Researcher: The target is a GCN5 family acetyltransferase from Pseudomonadota.

Target sequence: MNVHPLVRSADIGDAMSIQSLYRQLVDDEKVNVSEQQLQEIGDDSRAQLFVCEVDDTVCGTVLVSLCLDVMYGQQPFAVVENFVVDTACRGRGIGRTLFREAENFCRTRNASKIMLLSSISRESAHRFFEGVGFRTDFKRGFVKYRSQFD

Starting minibinder: MSELLKLATEVQDAYDKKARERSHEIYALSKSKSPKAAARVEVLRQEIRAYSLVSQRIIDELFALEQ

Co-folded model of the target and the binder:
Amino acid sequence: MNVHPLVRSADIGDAMSIQSLYRQLVDDEKVNVSEQQLQEIGDDSRAQLFVCEVDDTVCGTVLVSLCLDVMYGQQPFAVVENFVVDTACRGRGIGRTLFREAENFCRTRNASKIMLLSSISRESAHRFFEGVGFRTDFKRGFVKYRSQFD
Amino acid sequence: MSELLKLATEVQDAYDKKARERSHEIYALSKSKSPKAAARVEVLRQEIRAYSLVSQRIIDELFALEQ
């Protein structure tokens, strides 16, 4: 029995597990993780979707996207989204293990920074992100949802 | 991009590919209930674990050299 977290790239067989995790992150019936999209993400060098297993069960995930930039030559920047650890698996270092590998991916791709946004109400997530080195005083976040587009 | 950074990227990509190939095979085998398929799945999971841990260790060492 494997008791240590194992981070690896997501694959098409992870679709149901990732969908379940996303439904814990957002309460939205429109969440739809397809095998085709997982394959496309896996083939795209500008993205990495990680999963973390404990005891052969996918217990967490994070999506890292490299964004094109022209300000510093070819140096990209990174956005992290969809970071979630199964509530049944909390307190086992899974989030830190996932973020360490996400950060290593960003280092290998020479990203200038990692940015993310977290809903105001998610206080434990805020503490986690601050604990791994994110700062809230460098920038102000702005979000505009599609329903508010003119 | 430094030579160490390029090497870390190559290591990461190569081992990620090995792990993904095994995950594909696991998914295909999941459609069988035979004991032989189950045994093969367990071997593949251990290979994925090994590749992931080795890759992570090598990348950590390469970043340590760059400092």

Modeller: All structures and binding outcomes here are predictions, with no experimental measurement behind them.

Researcher: Trial 1 changes the binder by Q12Y/R20L/F63I. On the target, the old glutamine touches F105 and hydrogen-bonds to T108, the arginine lies against S9 and G42, and the phenylalanine covers N104, R107 and T108. What happens?

Modeller: The modelled interface deteriorates sharply, leaving no reliable placement for the binder. Tyrosine may be too bulky beside target T108, though any of the changes could be responsible. The starting design remains the template.

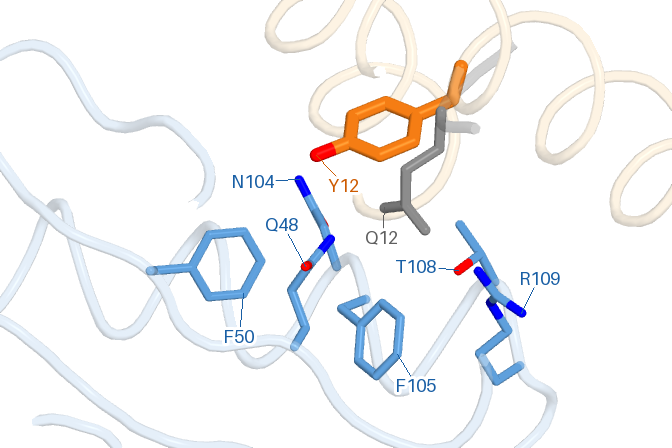
Q12Y near target F105, T108 and R109, overlaid on the earlier pose, with the old side chain gray, the new one orange and target residues blue. In every panel, a dashed line is a polar contact in that particular model; the discussion ignores those that don't recur across predictions.

Researcher: Trial 2 is L5Y/Q12S/H24P/R45K. Besides the glutamine's contacts, this involves binder L5 against target T108 and N110, binder H24 against target D11 and I12, and binder R45's salt bridge to target D56.

Modeller: It is a much poorer predicted binder, with no dependable pose. Proline lacks a backbone amide hydrogen and may disrupt the first helix, while serine may not reach target T108.

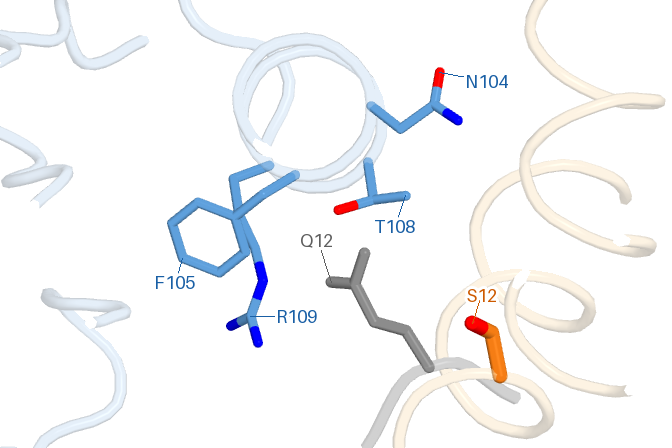
Q12S, overlaid on the earlier pose, near target F105 and T108.

Researcher: What about trial 3, D16H/R20T/H24W/D60E? Binder D16 hydrogen-bonds to target S9, and binder R20 and H24 meet target S9, G42, D11 and I12. Binder D60 pairs with target R100 and hydrogen-bonds to target N104.

Modeller: The predicted effect is strongly negative, and the new contacts are too uncertain to read. Replacing residues on successive turns of the first helix may disturb its fit along the target's S9 to I12 stretch.

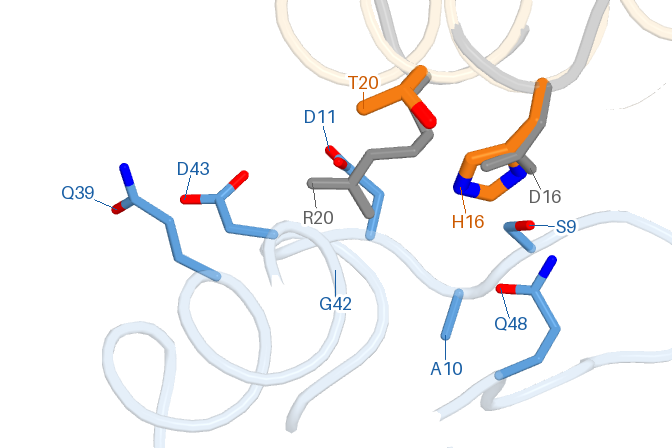
R20T and D16H, overlaid on the earlier pose, near target S9, G42 and Q48.

Researcher: Trial 4 is R20K/S23R/Q56N. Binder R20 rests on target S9 and G42, and binder S23 on target D11. Binder Q56, in the second helix, touches target E101 and hydrogen-bonds to the target's V7 backbone.

Modeller: The modelled interface improves greatly, and this becomes the template. Binder R23 keeps the target D11 contact and adds a hydrogen bond to the target's G42 backbone, binder N56 preserves the glutamine's contacts, and binder K20 only grazes the surface. The pose shifts: binder D16 trades target S9 for a salt bridge to target R109, and binder H24 bonds to target D43, while binder T9 and Y27 lose hydrogen bonds. Arginine's reach may favor this arrangement, but its contribution is not isolated.

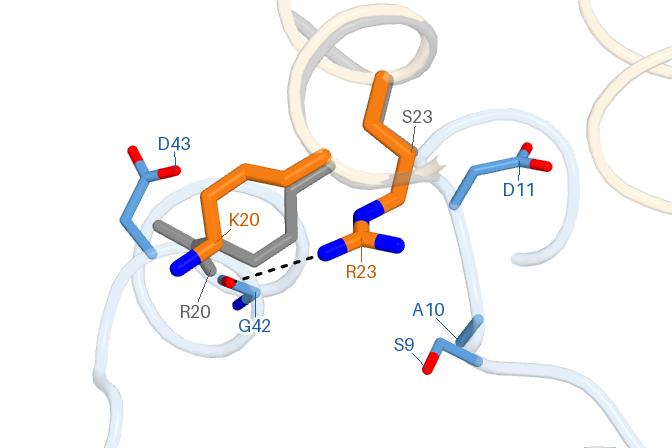
S23R and R20K near target D11, G42 and D43, with the old binder overlaid on the new pose.

Researcher: Trial 5, D16G/R23K/I48H/I59M, replaces the partners of target R109 and G42, along with binder I48, which brushes target R8, and binder I59, which rests on target N104.

Modeller: This is predicted to bind far more weakly, and no clear pose emerges. Glycine removes the salt bridge and may loosen the helix, while lysine may not reproduce arginine's hydrogen bonding.

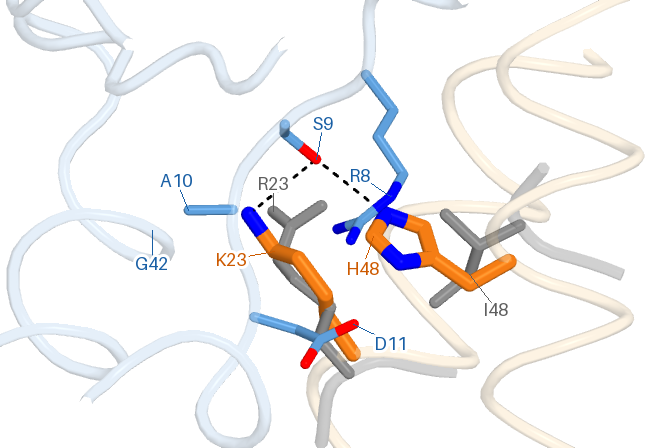
R23K and I48H near target R8, D11 and G42.

Researcher: In trial 6, Q12H/I26R, the old glutamine hydrogen-bonds to target T108 and R109, and the isoleucine sits against target I12. How does it fare?

Modeller: The pair is predicted to be highly deleterious, with the binder's position unresolved. Histidine's rigid ring may miss the glutamine's partners, and arginine would put a charge against a hydrophobic side chain.

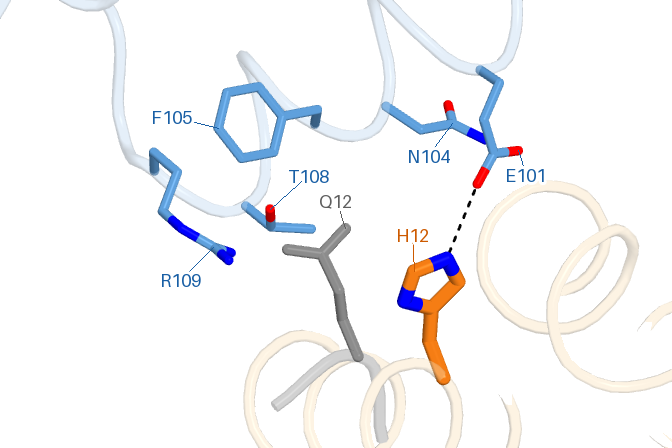
Q12H near target F105, T108 and R109.

Researcher: Trial 7 is D16L/H24D/Y27W/N56R. In that order, the old residues contact target R109, target D43, target I12 and Q39, and target V7 and E101.

Modeller: It is a poorer predicted binder. Leucine settles against target Q48 and F105, and tryptophan spreads over target I12, E35, Q36 and Q39. The aspartate bonds to target Q39 but lies near target D43, and arginine bonds to the backbone at target P5 instead of V7. Repulsion between the aspartates and the displaced backbone bond may outweigh the added packing.

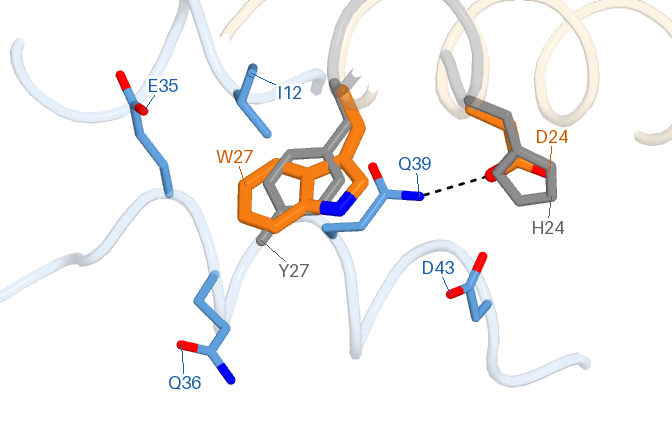
Y27W and H24D near target I12, E35, Q36, Q39 and D43.

Researcher: And trial 8, H24E/S52T? Binder H24 hydrogen-bonds to target D43, and binder S52 lies against target R8.

Modeller: The predicted effect is heavily negative, without a trustworthy pose. An acid facing target D43 is again a plausible cause, although threonine's extra methyl could also crowd the target strand.

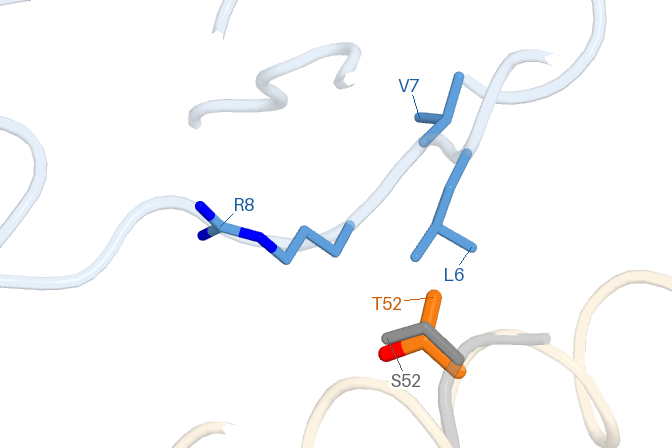
S52T near target L6, V7 and R8.

Researcher: Trial 9 is D16L/L53A/F63V. The aspartate pairs with target R109, the old leucine touches target L6, and the phenylalanine covers target N104, R107 and T108.

Modeller: The combination is predicted to be about neutral, so the template stays. Binder L16 and A53 make only glancing contacts, and binder V63 retains target R107. Binder Y15 gains hydrogen bonds to target S9, which may offset the losses. The salt bridge from binder position 16 appears dispensable.

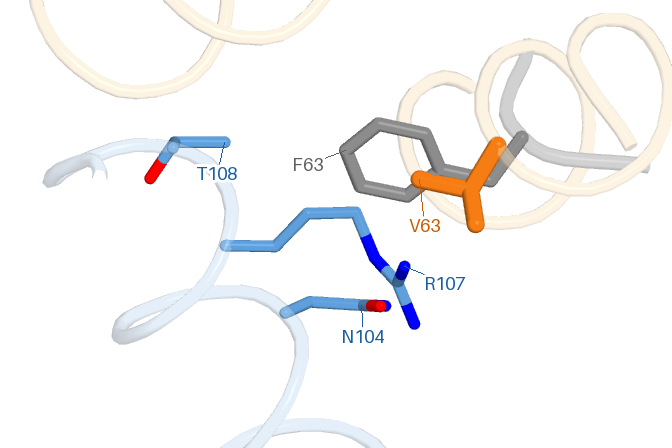
F63V near target N104, R107 and T108.

Researcher: Trial 10, N56Y/I59D/D60E/F63E, alters second-helix residues that contact the target's V7 backbone and its helix from R100 to T108.

Modeller: The modelled interface deteriorates severely, and no binding arrangement is well defined. Acids replace hydrophobic contacts with the target helix, and tyrosine probably cannot make asparagine's short backbone hydrogen bond.

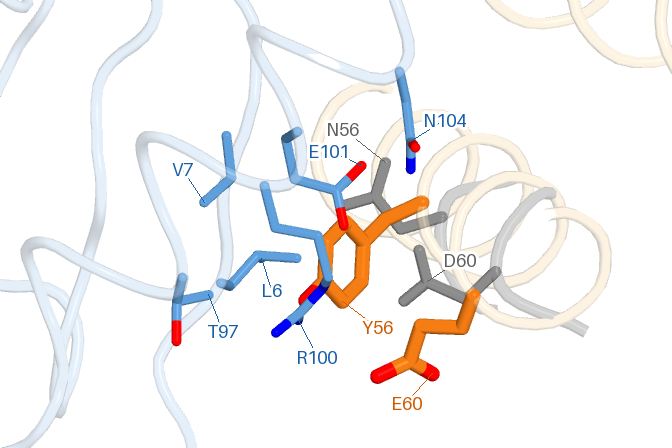
N56Y and D60E, overlaid on the earlier pose, near target V7, R100, E101 and N104.

Researcher: Trial 11 is S30A/R49K/N56Q/I59L. The serine skims target I12 and E35, and the arginine touches target L6 and pairs with target E53. The asparagine bonds to target V7, and the isoleucine meets target N104.

Modeller: It is predicted to bind much more weakly. Yet lysine forms salt bridges with target E53 and D56, and glutamine keeps the backbone bond. Leucine makes lighter contact, and binder D60 loses its hydrogen bond to target N104, but the contacts hardly explain so large a drop.

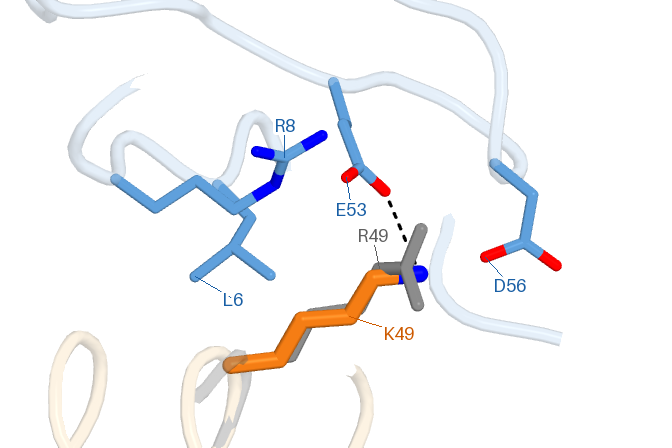
R49K near target L6, R8, E53 and D56.

Researcher: Trial 12 is R23K/R45Q/I48D/N56K. Binder R45 now forms salt bridges with target D11 and D14. The other old residues contact target D11 and G42, target R8 lightly, and target V7 and E101.

Modeller: The result is a far poorer predicted binder that cannot be placed with confidence. Glutamine cannot supply those salt bridges, and adding an acid nearby may further spoil the match to this acidic patch.

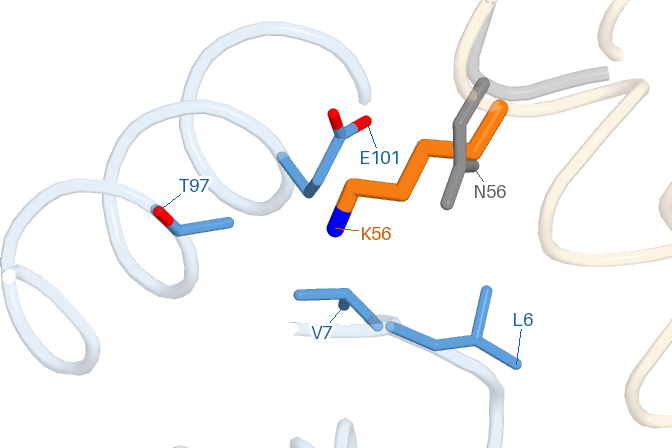
N56K, overlaid on the earlier pose, near target V7 and E101.

Researcher: What does trial 13, T9H/R23W/H24T/D60E, do? The old residues contact, respectively, target T108, target D11 and G42, target D43, and target R100 and N104.

Modeller: Its predicted effect is strongly negative, and the pose is uncertain. Tryptophan may lose arginine's bond to the target backbone. Every variant with D60E so far fares badly, but always with other changes present.

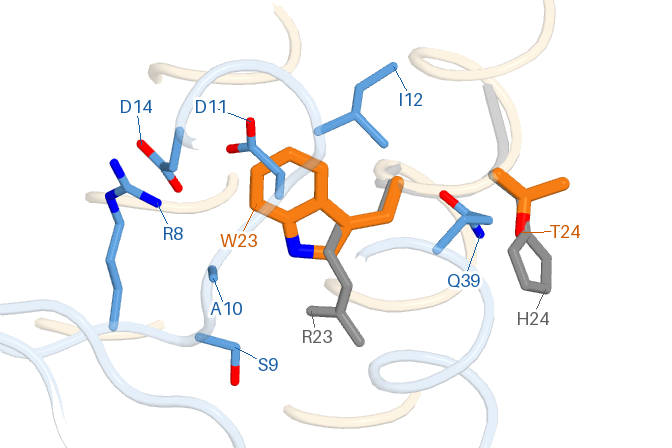
R23W and H24T, overlaid on the earlier pose, near target D11, I12 and Q39.

Researcher: Trial 14 is L5F/S30D/I48V/F63R. Binder F63 covers target N104, R107 and T108. The leucine only brushes that helix, as the serine does target I12 and E35, and the isoleucine target R8.

Modeller: These changes are predicted to be very deleterious, leaving no credible pose. The new arginine could repel target R107, and the aspartate could repel target E35.

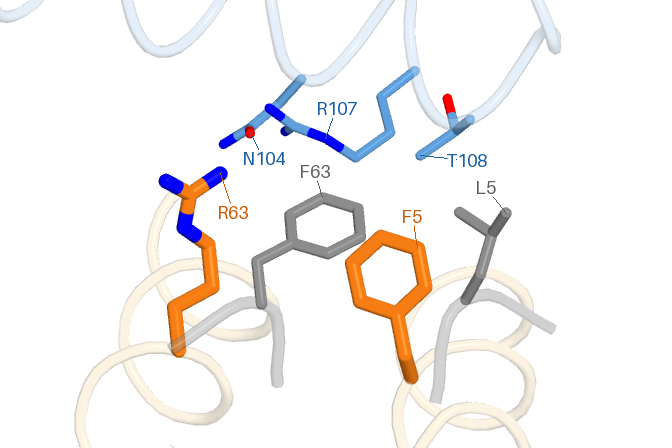
F63R and L5F near target N104, R107 and T108.

Researcher: In trial 15, D16Y/K20S/N56R, the aspartate pairs with target R109, the lysine grazes target G42 and D43, and the asparagine bonds to target V7.

Modeller: The modelled interface deteriorates greatly. Tyrosine lies against target Q48, F105 and R109, while serine scarcely reaches target D43. Arginine again moves the backbone bond to target P5, as in trial 7, making N56R a reasonable suspect.

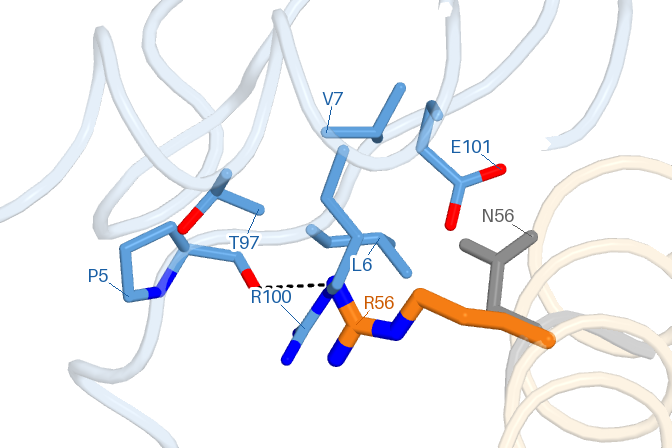
N56R near target P5, V7 and E101.

Researcher: Trial 16 is H24R/L53R. The histidine hydrogen-bonds to target D43, and the leucine rests on target L6.

Modeller: This is predicted to bind more tightly and becomes the template. Binder R24 forms a salt bridge with target D43, while binder R53 maintains the packing against target L6. Charge pairing is a likely reason, consistent with the poor results for acids at binder position 24, though neither change is tested alone.

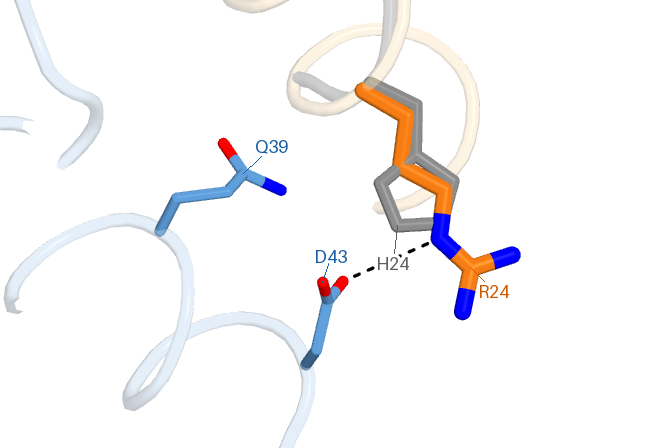
H24R near target Q39 and D43.

Researcher: Trial 17 is L5V/D16H/K20E/I59E. The leucine skims target R107 and T108, the aspartate pairs with target R109, the lysine now lies against target D43, and the isoleucine meets target N104.

Modeller: It is a much poorer predicted binder, with no settled pose. Binder E20 would bring negative charge toward target D43, and binder E59 may sacrifice useful nonpolar packing.

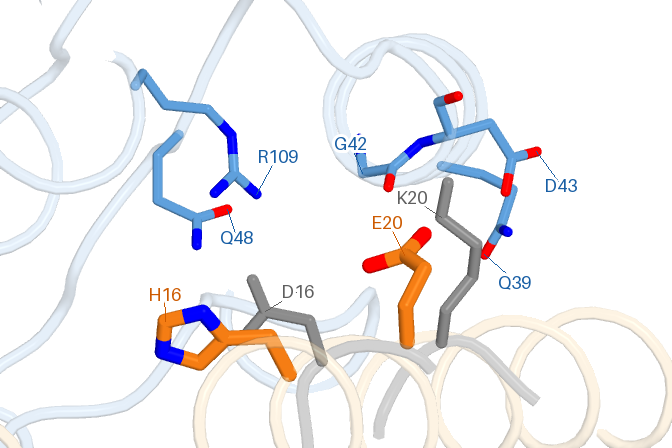
K20E and D16H, overlaid on the earlier pose, near target D43, Q48 and R109.

Researcher: Trial 18 is D16F/A19E/I59V/D60N. Binder D16 pairs with target R109, binder A19 has no consistent partner, and binder I59 touches target N104. Binder D60 bonds to target R100 and N104 and sits near target E101.

Modeller: The set is predicted to be beneficial and is carried forward. Phenylalanine lies against target Q48 and F105, glutamate grazes target S9, and valine retains target N104. Asparagine gives up the salt bridge but hydrogen-bonds to target E101 and N104, plausibly relieving repulsion between acids. The ring may help too, although similar packing by leucine or tyrosine does not rescue trials 7 and 15.

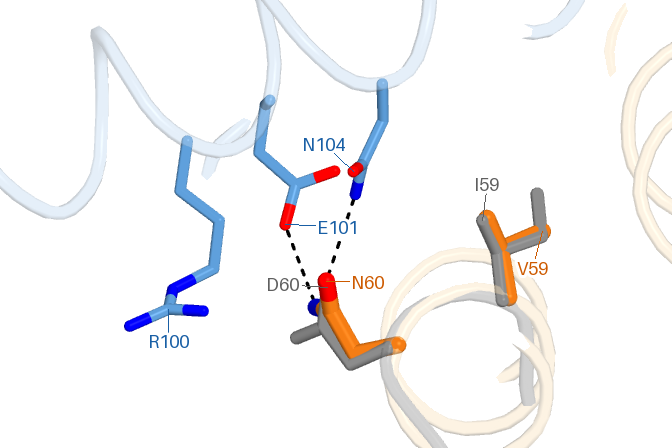
D60N and I59V near target R100, E101 and N104.

Researcher: Trial 19 is R23T/E66R. Binder R23 touches target D11 and bonds to the target's G42 backbone, while binder E66 makes no lasting contact.

Modeller: The predicted effect is negative. Threonine keeps the target D11 contact but loses the backbone bond, which binder K20 takes up while leaving target D43. Binder R66 lands near target R107. Either the shorter side chain or the new repulsion could account for the decline.

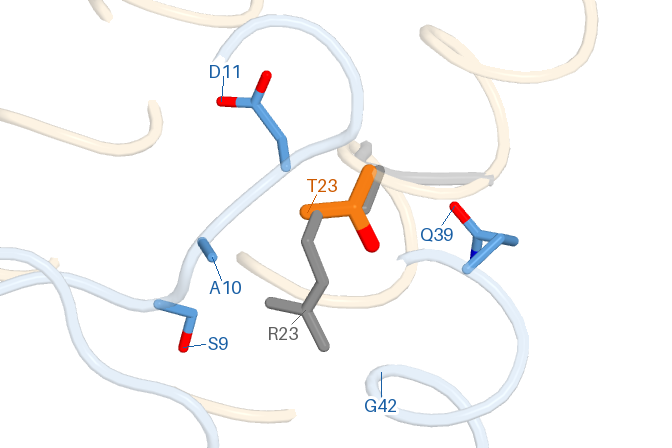
R23T near target D11 and G42.

Researcher: Which design is best overall?

Modeller: The template from trial 18, a far better predicted binder than the start, with a confidently modelled interface. It carries D16F/A19E/R20K/S23R/H24R/L53R/Q56N/I59V/D60N.

Final sequence: MSELLKLATEVQDAYFKKEKERRREIYALSKSKSPKAAARVEVLRQEIRAYSRVSNRIVNELFALEQ

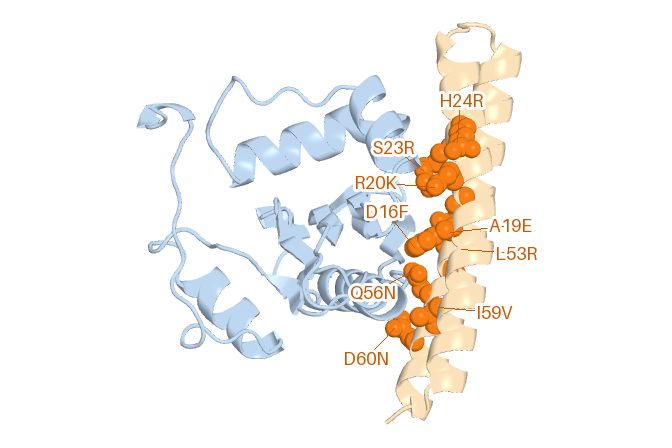
The final complex, with the target pale blue, the binder pale orange and side chains that differ from the start shown as orange spheres.

Researcher: What does this target want from a binder?

Modeller: The predictions favor long, positive side chains facing its acidic patches: binder K20 and R24 at target D43, binder R23 at target D11 and the G42 backbone, binder R45 at target D11 and D14, and binder R49 at target E53 and D56.

They also favor neutral amides of suitable length: binder N56 for the target's V7 backbone, binder N60 for target E101 and N104, and binder Q12 for target T108 and R109, with binder D13 pairing with that arginine. Nonpolar packing comes from binder F16 on target Q48 and F105, binder I26 and Y27 on target I12, and binder V59 and F63 along the target helix around N104.

Because the changes come in groups, individual preferences remain inferences. The predictions argue against acids at binder positions 20, 24 and 59, either charge at 63, anything longer than asparagine at 56, replacing binder Q12 or R23, and proline or glycine within the first helix.